Student: The target is a WXG100 family type VII secretion target from Clostridium, with this sequence: MLYKLDNSIHDNIGDFMKANKTMQESLDKVNAALAILDTDVWTGKSKDSAISLMLILKKYHEALLSVAEDNLDTMLKLETNASEYMQNGKMPSLWK

The starting antibody Fv is: VH: EVQLVESGGGLVQPGGSLRLSCAASGFTLRLYDMHWVRQAPGKGLEWVAYISADGSTTYYADSVKGRFTISADTSKNTAYLQMNSLRAEDTAVYYCARQKLSKYLRVLAYWGQGTLVTVSS VL: DIQMTQSPSSLSASVGDRVTITCRASQSILDNLAWYQQKPGKAPKLLIYSADLLKSGVPSRFSGSRSGTDFTLTISSLQPEDFATYYCQQYNSNLLTFGQGTKVEIK

Computed backbone of the complex, before any changes:
């Protein structure tokens, strides 16, 4: 039970870190595209429409990353509490 | 809980050196870009330095470039600010801060409580 | 460097007032702007990022908006705990800059 729980938490954190990195890389590409679009080289409705679309995608990715960040912090807290229980034989402070 | 604790502040003479530490808990430093921000007494916030999570990229404010060095030791989960050639205008409370999870989202989601550096003869 | 001009430098308000603080960027920063709250003797606290996204746990009476290079922080109904100094910060470049701050005081 305790061994299986500890390993399950560790594996989930690893998978979550990989997913977060992929979302970060996607946001990086959106920001890189915005930097190219937000230049004085061209003007007009097509530029304004492209920037508006990219700002929507940017905010969508940022919202997803914010949730992922909160979940990652929570998962690391759970891993710490589970390790405390396994080492000390007492209920972690989070569970009390 | 995400916590940042600065230490190493104190009184130092002009031209002296000081090393600030930022001990992180509740997260792993290897995932997050980190910053130092300072605030002189009664003044506004001034960004000082940045280090990327992998340590490969650093940026500095012009006011400290060449004198200050930001670093991180992921094995100790601690960031550092080495301050050399200190001047009276470096007198401030120094905060470390954790950036949000993204290279380009350079906003400071969590802050320490700060450590006071006083540069005075 | 990108300069952030924040106004007003201070204001006096009563509990329940609607408070508006503005920040102007010297060049386009898209929506790359954050707002912070700082109380005396405390570290700053992130309120808003990307001009209008609330950080988790921030009360909904706080809101942000953008019009071009002009950014606004609004507190819809001021509470006793909202008397503080507010800072904007741009992150469009590698060098971050803060506005000079706006102190919100009890009238």
């Amino acid at each position: 039970m305790l061994y299986k729980l500890d390993n399950s938490i560790h594996d989930n954190i690893g998978d979550f870190m990989k997913a977060n990195k992929t979302m970060q890389e996607s946001l990086d590409k959106v920001n890189a595209a915005l930097a190219i679009l937000d230049t004085d080289v061209w003007t007009g409705k097509s530029k304004d429409s492209a920037i508006s679309l990219m700002l929507i995608l940017k905010k969508y990715h940022e919202a997803l990353l914010s949730v992922a960040e909160d979940n990652l912090d929570t998962m690391l807290k759970l891993e710490t509490n589970a390790s405390e229980y396994m080492q000390n034989g007492k209920m972690p402070s989070l569970w009390k | 809980e995400v916590q940042l604790v600065e230490s190493g502040g104190g009184l130092v003479q002009p031209g002296g050196s000081l090393r600030l530490s930022c001990a992180a808990s509740g997260f792993t430093l290897r995932l997050y870009d980190m910053h130092w921000v300072r605030q002189a007494p009664g003044k506004g916030l001034e960004w000082v330095a940045y280090i990327s999570a992998d340590g490969s990229t650093t940026y500095y404010a012009d006011s400290v470039k060449g004198r200050f060095t930001i670093s991180a030791d992921t094995s100790k989960n601690t960031a550092y600010l080495q301050m050399n050639s200190l001047r009276a205008e470096d007198t401030a409370v120094y905060y470390c801060a954790r950036q949000k999870l993204s290279k380009y989202l350079r906003v400071l989601a969590y802050w320490g409580q700060g450590t006071l550096v006083t540069v005075s003869s | 460097d990108i300069q952030m001009t924040q106004s007003p430098s201070s204001l006096s308000a009563s509990v329940g007032d609607r408070v508006t603080i503005t920040c102007r960027a010297s060049q386009s920063i898209l929506d790359n702007l954050a707002w912070y709250q700082q109380k005396p003797g405390k570290a700053p606290k992130l309120l808003i990022y990307s001009a209008d996204l609330l950080k988790s746990g921030v009360p909904s009476r706080f809101s942000g908006s953008r019009s071009g290079t002009d950014f606004t922080l609004t507190i819809s109904s001021l509470q006793p705990e909202d008397f503080a100094t507010y800072y904007c910060q741009q992150y469009n470049s590698n060098l971050l800059t803060f506005g000079q701050g706006t102190k919100v005081e009890i009238k």

All complexes here are modeled, and the binding outcomes drawn from them are predictions, not measurements.

Numbering sequentially along each chain, what does heavy-chain Y104S do in CDR-H3?

Tutor: It gives a better predicted binder and is carried forward. Heavy-chain Tyr104 rests against target Asp28 and Asn31, whereas serine hydrogen-bonds to Asn31. Nearby, heavy-chain Ser102 and the backbone of Lys103 gain hydrogen bonds to target Gln24. Removing the bulky ring may let the loop settle against this polar stretch of helix.

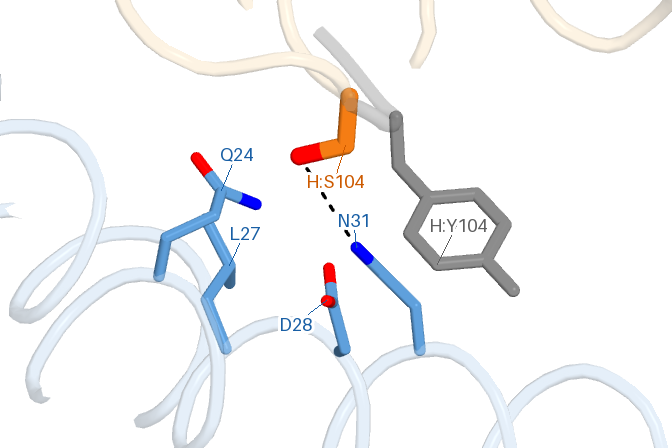
Heavy-chain Y104S near target Gln24, Asp28 and Asn31, with the old side chain gray, the new one orange and target residues blue. Only one of the repeated predictions is pictured each time, with dashes for its possible hydrogen bonds; only those that persist from model to model count as bonds in the text.

Student: What about light-chain L53T, in CDR-L2?

Tutor: Predicted binding is essentially unchanged, so leucine stays. It lies against target Lys59, while the shorter threonine makes no lasting contact. Elsewhere, heavy-chain Leu31 gains contact with target Leu72, and heavy-chain Lys103 loses its packing against target Gln24. The contact at light-chain position 53 seems dispensable.

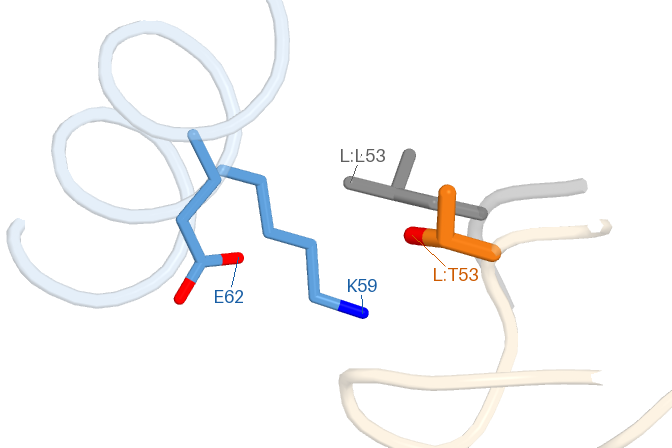
Light-chain L53T beside target Lys59 and Glu62.

Student: How does heavy-chain L101V fare in CDR-H3?

Tutor: It is predicted to destabilize the complex greatly. Heavy-chain Leu101 sits against target Asn20 and Glu69, and its backbone hydrogen-bonds to Glu69. The variant cannot be placed reliably, so its contacts are unknown. Valine is also hydrophobic, but being shorter and branched next to the backbone, it may lack the reach or distort the loop.

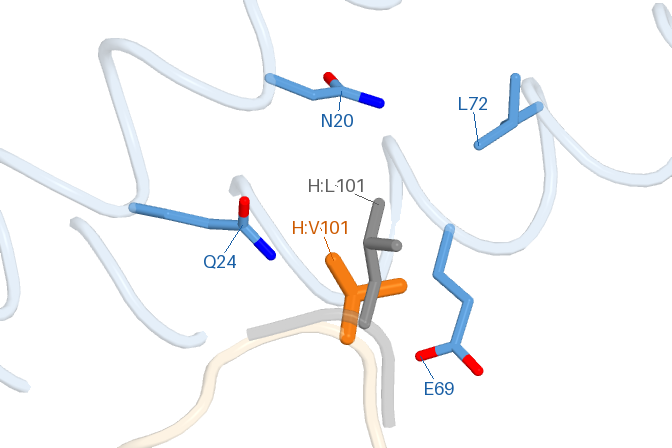
Heavy-chain L101V among target Asn20, Gln24, Glu69 and Leu72.

Student: And heavy-chain K103Y with light-chain L30F, in CDR-L1?

Tutor: That variant is a far poorer predicted binder. Beforehand, heavy-chain Lys103 contacts target Gln24, and light-chain Leu30 meets target Asp38. With both rings present, the model finds no dependable arrangement. Added bulk or the lost positive charge could be responsible, but neither substitution is isolated.

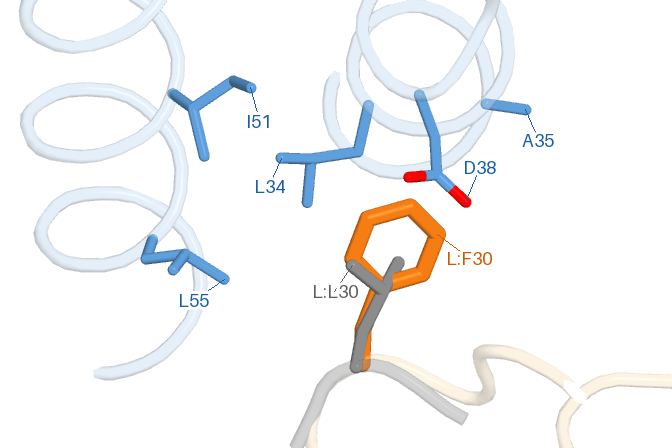
Light-chain L30F near target Leu34, Asp38, Ile51 and Leu55.

Student: Suppose heavy-chain K103Y comes with the light-chain framework substitution Y49R.

Tutor: The pair is far inferior by the score. Light-chain Tyr49 hydrogen-bonds to target Ser66, a geometry that flexible, charged arginine may not reproduce, though the new contacts are uncertain. Both variants with heavy-chain K103Y fare badly, which casts suspicion on it without proving it responsible.

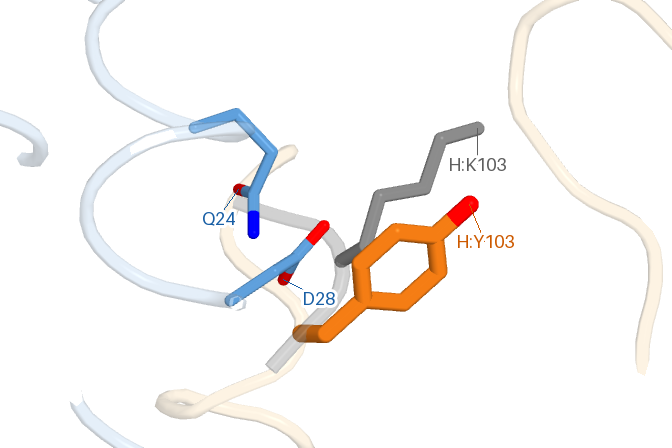
Heavy-chain K103Y beside target Gln24 and Asp28.

Student: What happens with heavy-chain Y32G in CDR-H1 and light-chain S50K in CDR-L2?

Tutor: They are predicted to diminish binding sharply. Heavy-chain Tyr32 leans on target Glu69, and light-chain Ser50 hydrogen-bonds to target Glu62. No trustworthy structure emerges for the variant. Glycine removes the ring entirely, and although lysine might seem to suit Glu62, it could be repelled by the target's neighboring Lys58 and Lys59.

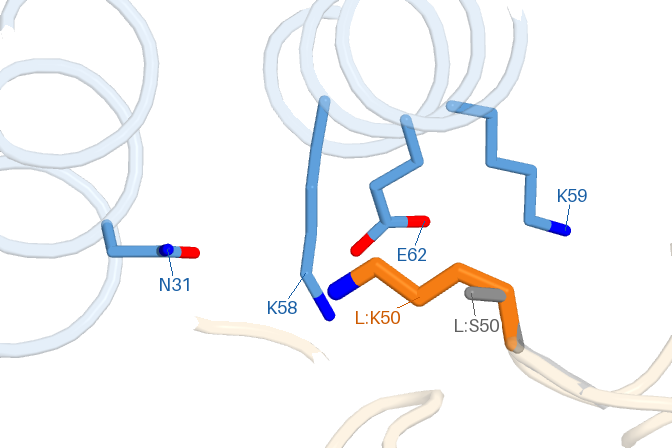
Light-chain S50K, laid onto the earlier design's pose, near target Lys58, Lys59 and Glu62.

Student: How about heavy-chain S104R with light-chain S56Y, in CDR-L2?

Tutor: This is a much poorer predicted binder. Heavy-chain Ser104 hydrogen-bonds to target Asn31, while light-chain Ser56 only grazes target Asp70. Where the replacements sit is unresolved. Arginine may bring back the crowding that serine seemed to relieve, but the tyrosine could also contribute.

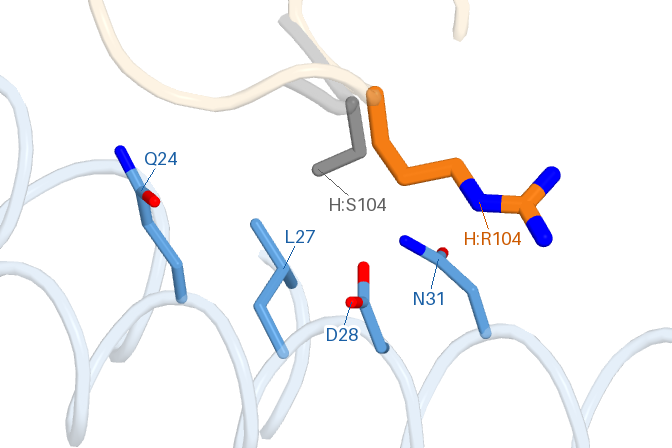
Heavy-chain S104R near target Gln24, Leu27, Asp28 and Asn31.

Student: What does light-chain S28L/S56Y do?

Tutor: It is predicted to destabilize the complex severely. Light-chain Ser28, in CDR-L1, hydrogen-bonds to target Asp38, which a leucine side chain cannot do. That loss is a plausible cause, but the variant's placement is unreliable, and S56Y, shared with the previous variant, is also suspect.

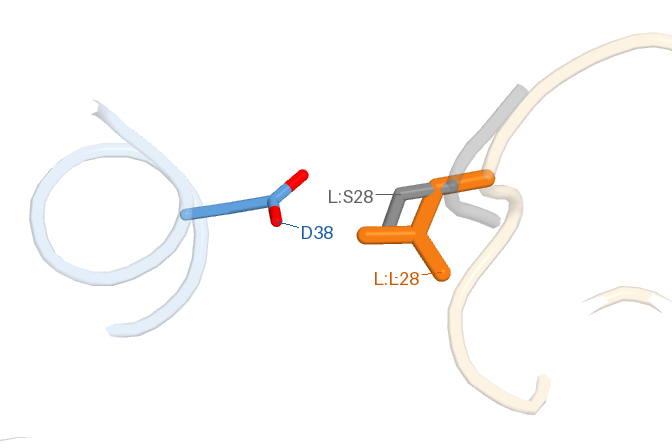
Light-chain S28L beside target Asp38.

Student: And heavy-chain Y32F/K103R?

Tutor: This variant is superior by the score and becomes the best design so far. Heavy-chain Phe32 keeps tyrosine's contact with target Glu69 and adds Leu72, a good match for a nonpolar ring. Heavy-chain Arg103 preserves lysine's packing and backbone hydrogen bond with target Gln24 and adds a salt bridge to Asp28. Light-chain Asp31 loses its packing against target Lys59 but keeps the salt bridge. Either substitution, or both, could account for the gain.

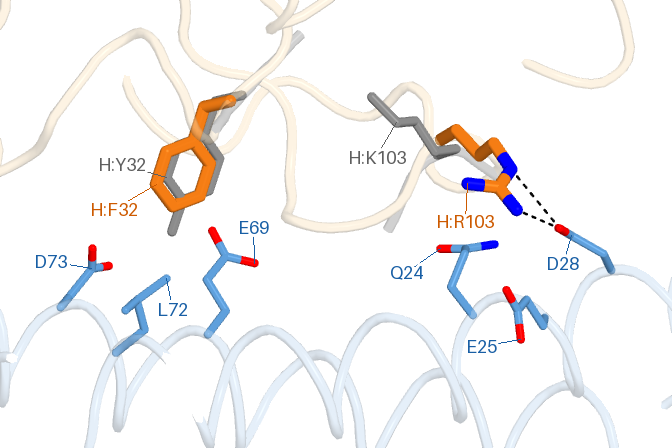
Heavy-chain Y32F/K103R with target Gln24, Asp28, Glu69 and Leu72.

Student: What comes of light-chain D31Q/N32W, in CDR-L1?

Tutor: Binding is predicted to diminish greatly. Light-chain Asp31 forms salt bridges with target Lys58 and Lys59, and light-chain Asn32 hydrogen-bonds to Lys58. The variant has no clear binding geometry. Glutamine should ease the aspartate's repulsion from target Glu62, but it gives up the charge that attracts the lysines, and tryptophan may be too large here.

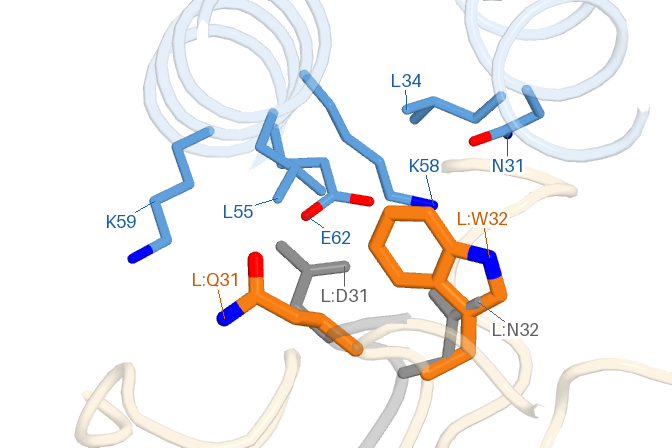
Light-chain D31Q/N32W near target Leu55, Lys58, Lys59 and Glu62.

Student: What if heavy-chain R103D reverses the charge at that position?

Tutor: The result is a poorer predicted binder, so arginine stays. Aspartate retains the packing and backbone hydrogen bond with target Gln24, but the salt bridge to target Asp28 gives way to neighboring negative charges. Light-chain Leu53 also loses contact with target Lys59. Because this substitution comes alone, it is more direct evidence that positive charge suits the position.

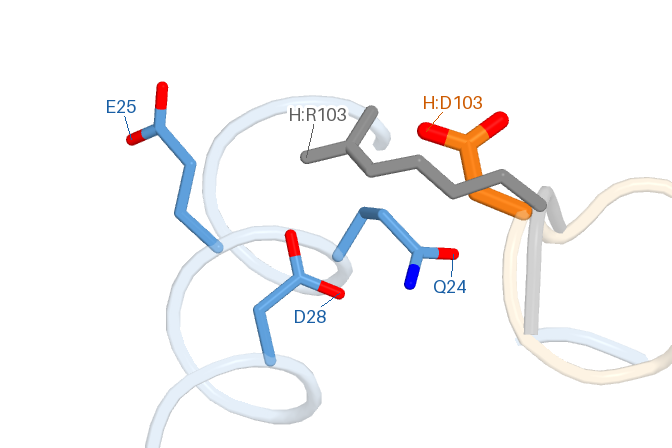
Heavy-chain R103D beside target Gln24, Glu25 and Asp28.

Student: How does light-chain Y49S compare?

Tutor: By the score, it is inferior to the best design so far. Tyrosine's hydrogen bond to target Ser66 disappears, and serine finds no stable partner. Light-chain Ser50 also loses its backbone hydrogen bond to target Lys59, and new packing against target Lys59 and Glu69 does not compensate. Serine keeps a hydroxyl, but probably cannot hold it far enough out.

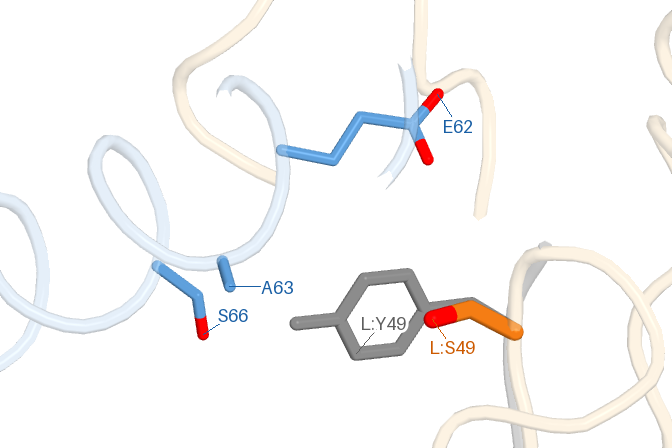
Light-chain Y49S near target Glu62, Ala63 and Ser66.

Student: What about heavy-chain R98Y, in CDR-H3, with light-chain L30H?

Tutor: Together they are predicted to destabilize the complex greatly. Heavy-chain Arg98 forms salt bridges with target Glu69 and Asp73, and light-chain Leu30 nestles against target Leu34 and Asp38. The new arrangement is too uncertain to read. Tyrosine cannot replace those salt bridges, and polar histidine may suit Leu34 less well, so either could be costly.

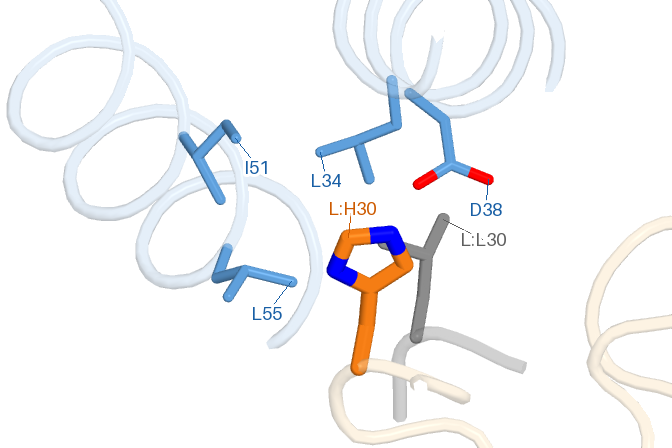
Light-chain L30H among target Leu34, Asp38, Ile51 and Leu55.

Student: What is the effect of heavy-chain T28P/R30S, in CDR-H1?

Tutor: It is predicted to boost binding, and both substitutions are carried forward. Heavy-chain Thr28 only brushes target Leu76, whereas proline sets its nonpolar ring against it and may also stiffen the loop. Neither arginine nor serine at heavy-chain position 30 holds a steady contact, so contacts cannot explain any share that R30S has in the gain.

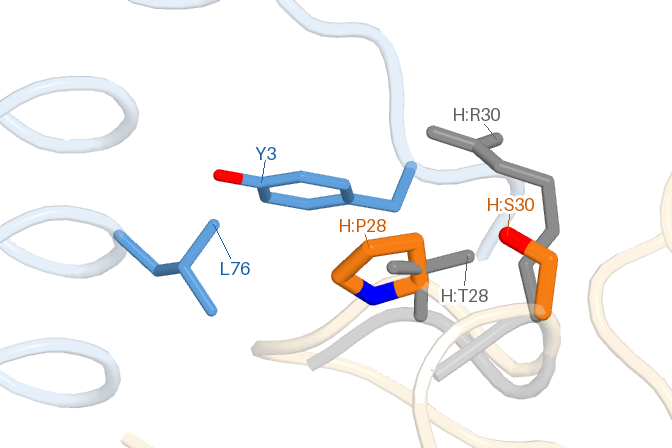
Heavy-chain T28P/R30S with target Tyr3 and Leu76.

Student: And heavy-chain L31Y/L101F?

Tutor: It is about level by the score, so both leucines stay. In CDR-H1, heavy-chain Leu31 touches target Met17, and tyrosine adds Ile13 and Leu76. Heavy-chain Phe101 keeps leucine's packing and backbone hydrogen bond with target Glu69 while also reaching Met17, Asn20 and Leu72. The rings appear to fit, but the contacts do not explain why broader packing brings no benefit.

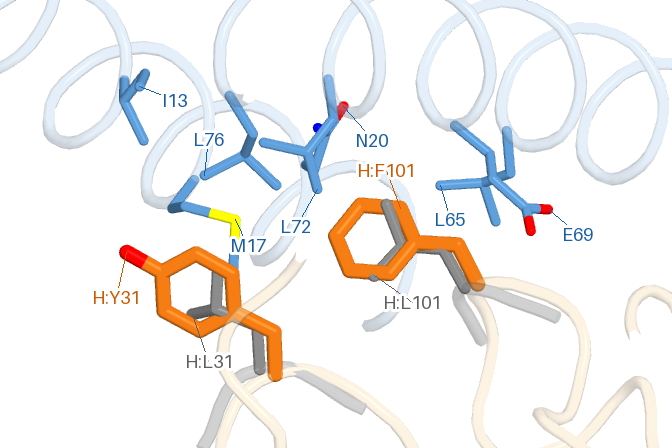
Heavy-chain L31Y/L101F among target Ile13, Met17, Asn20, Glu69, Leu72 and Leu76.

Student: How does heavy-chain L101Q fare with light-chain D52Y, in CDR-L2?

Tutor: That pair makes a far poorer predicted binder. Heavy-chain Gln101 keeps leucine's interactions with target Glu69, but light-chain Tyr52 merely rests on target Lys59, where aspartate forms a salt bridge. Lys59 also loses its salt bridge with light-chain Asp31 and its backbone hydrogen bond with light-chain Ser50. Heavy-chain Phe32 parts from target Leu72, although heavy-chain Ser104 gains contact with target Leu27. The disrupted network around Lys59 is a plausible cause, but polar glutamine near nonpolar target residues may also matter.

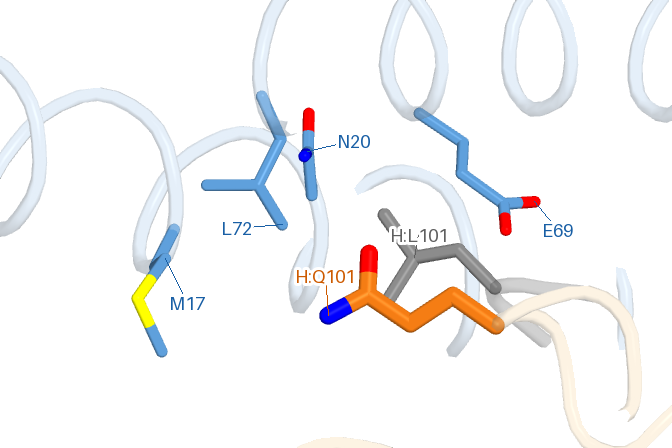
Heavy-chain L101Q near target Met17, Asn20, Glu69 and Leu72.

Student: Which design is best overall?

Tutor: The one carrying heavy-chain T28P/R30S/Y32F/K103R/Y104S, with the light chain unchanged. It is a far better predicted binder than the start, and its interface is modeled with moderate confidence. Its sequence is: VH: EVQLVESGGGLVQPGGSLRLSCAASGFPLSLFDMHWVRQAPGKGLEWVAYISADGSTTYYADSVKGRFTISADTSKNTAYLQMNSLRAEDTAVYYCARQKLSRSLRVLAYWGQGTLVTVSS VL: DIQMTQSPSSLSASVGDRVTITCRASQSILDNLAWYQQKPGKAPKLLIYSADLLKSGVPSRFSGSRSGTDFTLTISSLQPEDFATYYCQQYNSNLLTFGQGTKVEIK

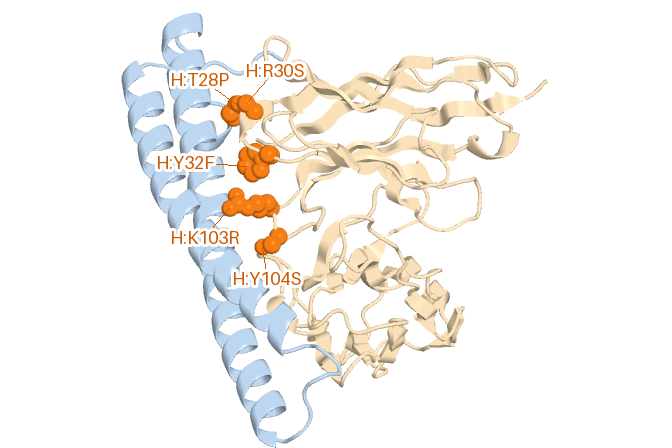
The whole final complex, with the target pale blue, the binder pale orange and side chains that differ from the start as orange spheres.

Student: What does this target want from a binder?

Tutor: The predictions favor matching its charged patches. Heavy-chain Arg98 and Lys100 meet the acidic patch of target Glu69 and Asp73, and heavy-chain Arg103 pairs with target Asp28. Light-chain Asp31 and Asp52 complement the basic patch of target Lys58 and Lys59.

They also favor nonpolar heavy-chain side chains along target Glu69, Leu72 and Leu76: proline at 28, phenylalanine at 32 and leucine at 101, where phenylalanine is tolerated alongside L31Y. Hydrogen-bonding residues need suitable reach, with a small serine at heavy-chain 104 for target Asn31 and a long tyrosine at light-chain 49 for target Ser66.

Single substitutions argue against valine at heavy-chain 101, negative charge at heavy-chain 103 and a short side chain at light-chain 49. Paired ones suggest, less certainly, avoiding lost salt bridges and added bulk in light-chain CDR-L1 and CDR-L2. More contact alone does not ensure a better predicted binder.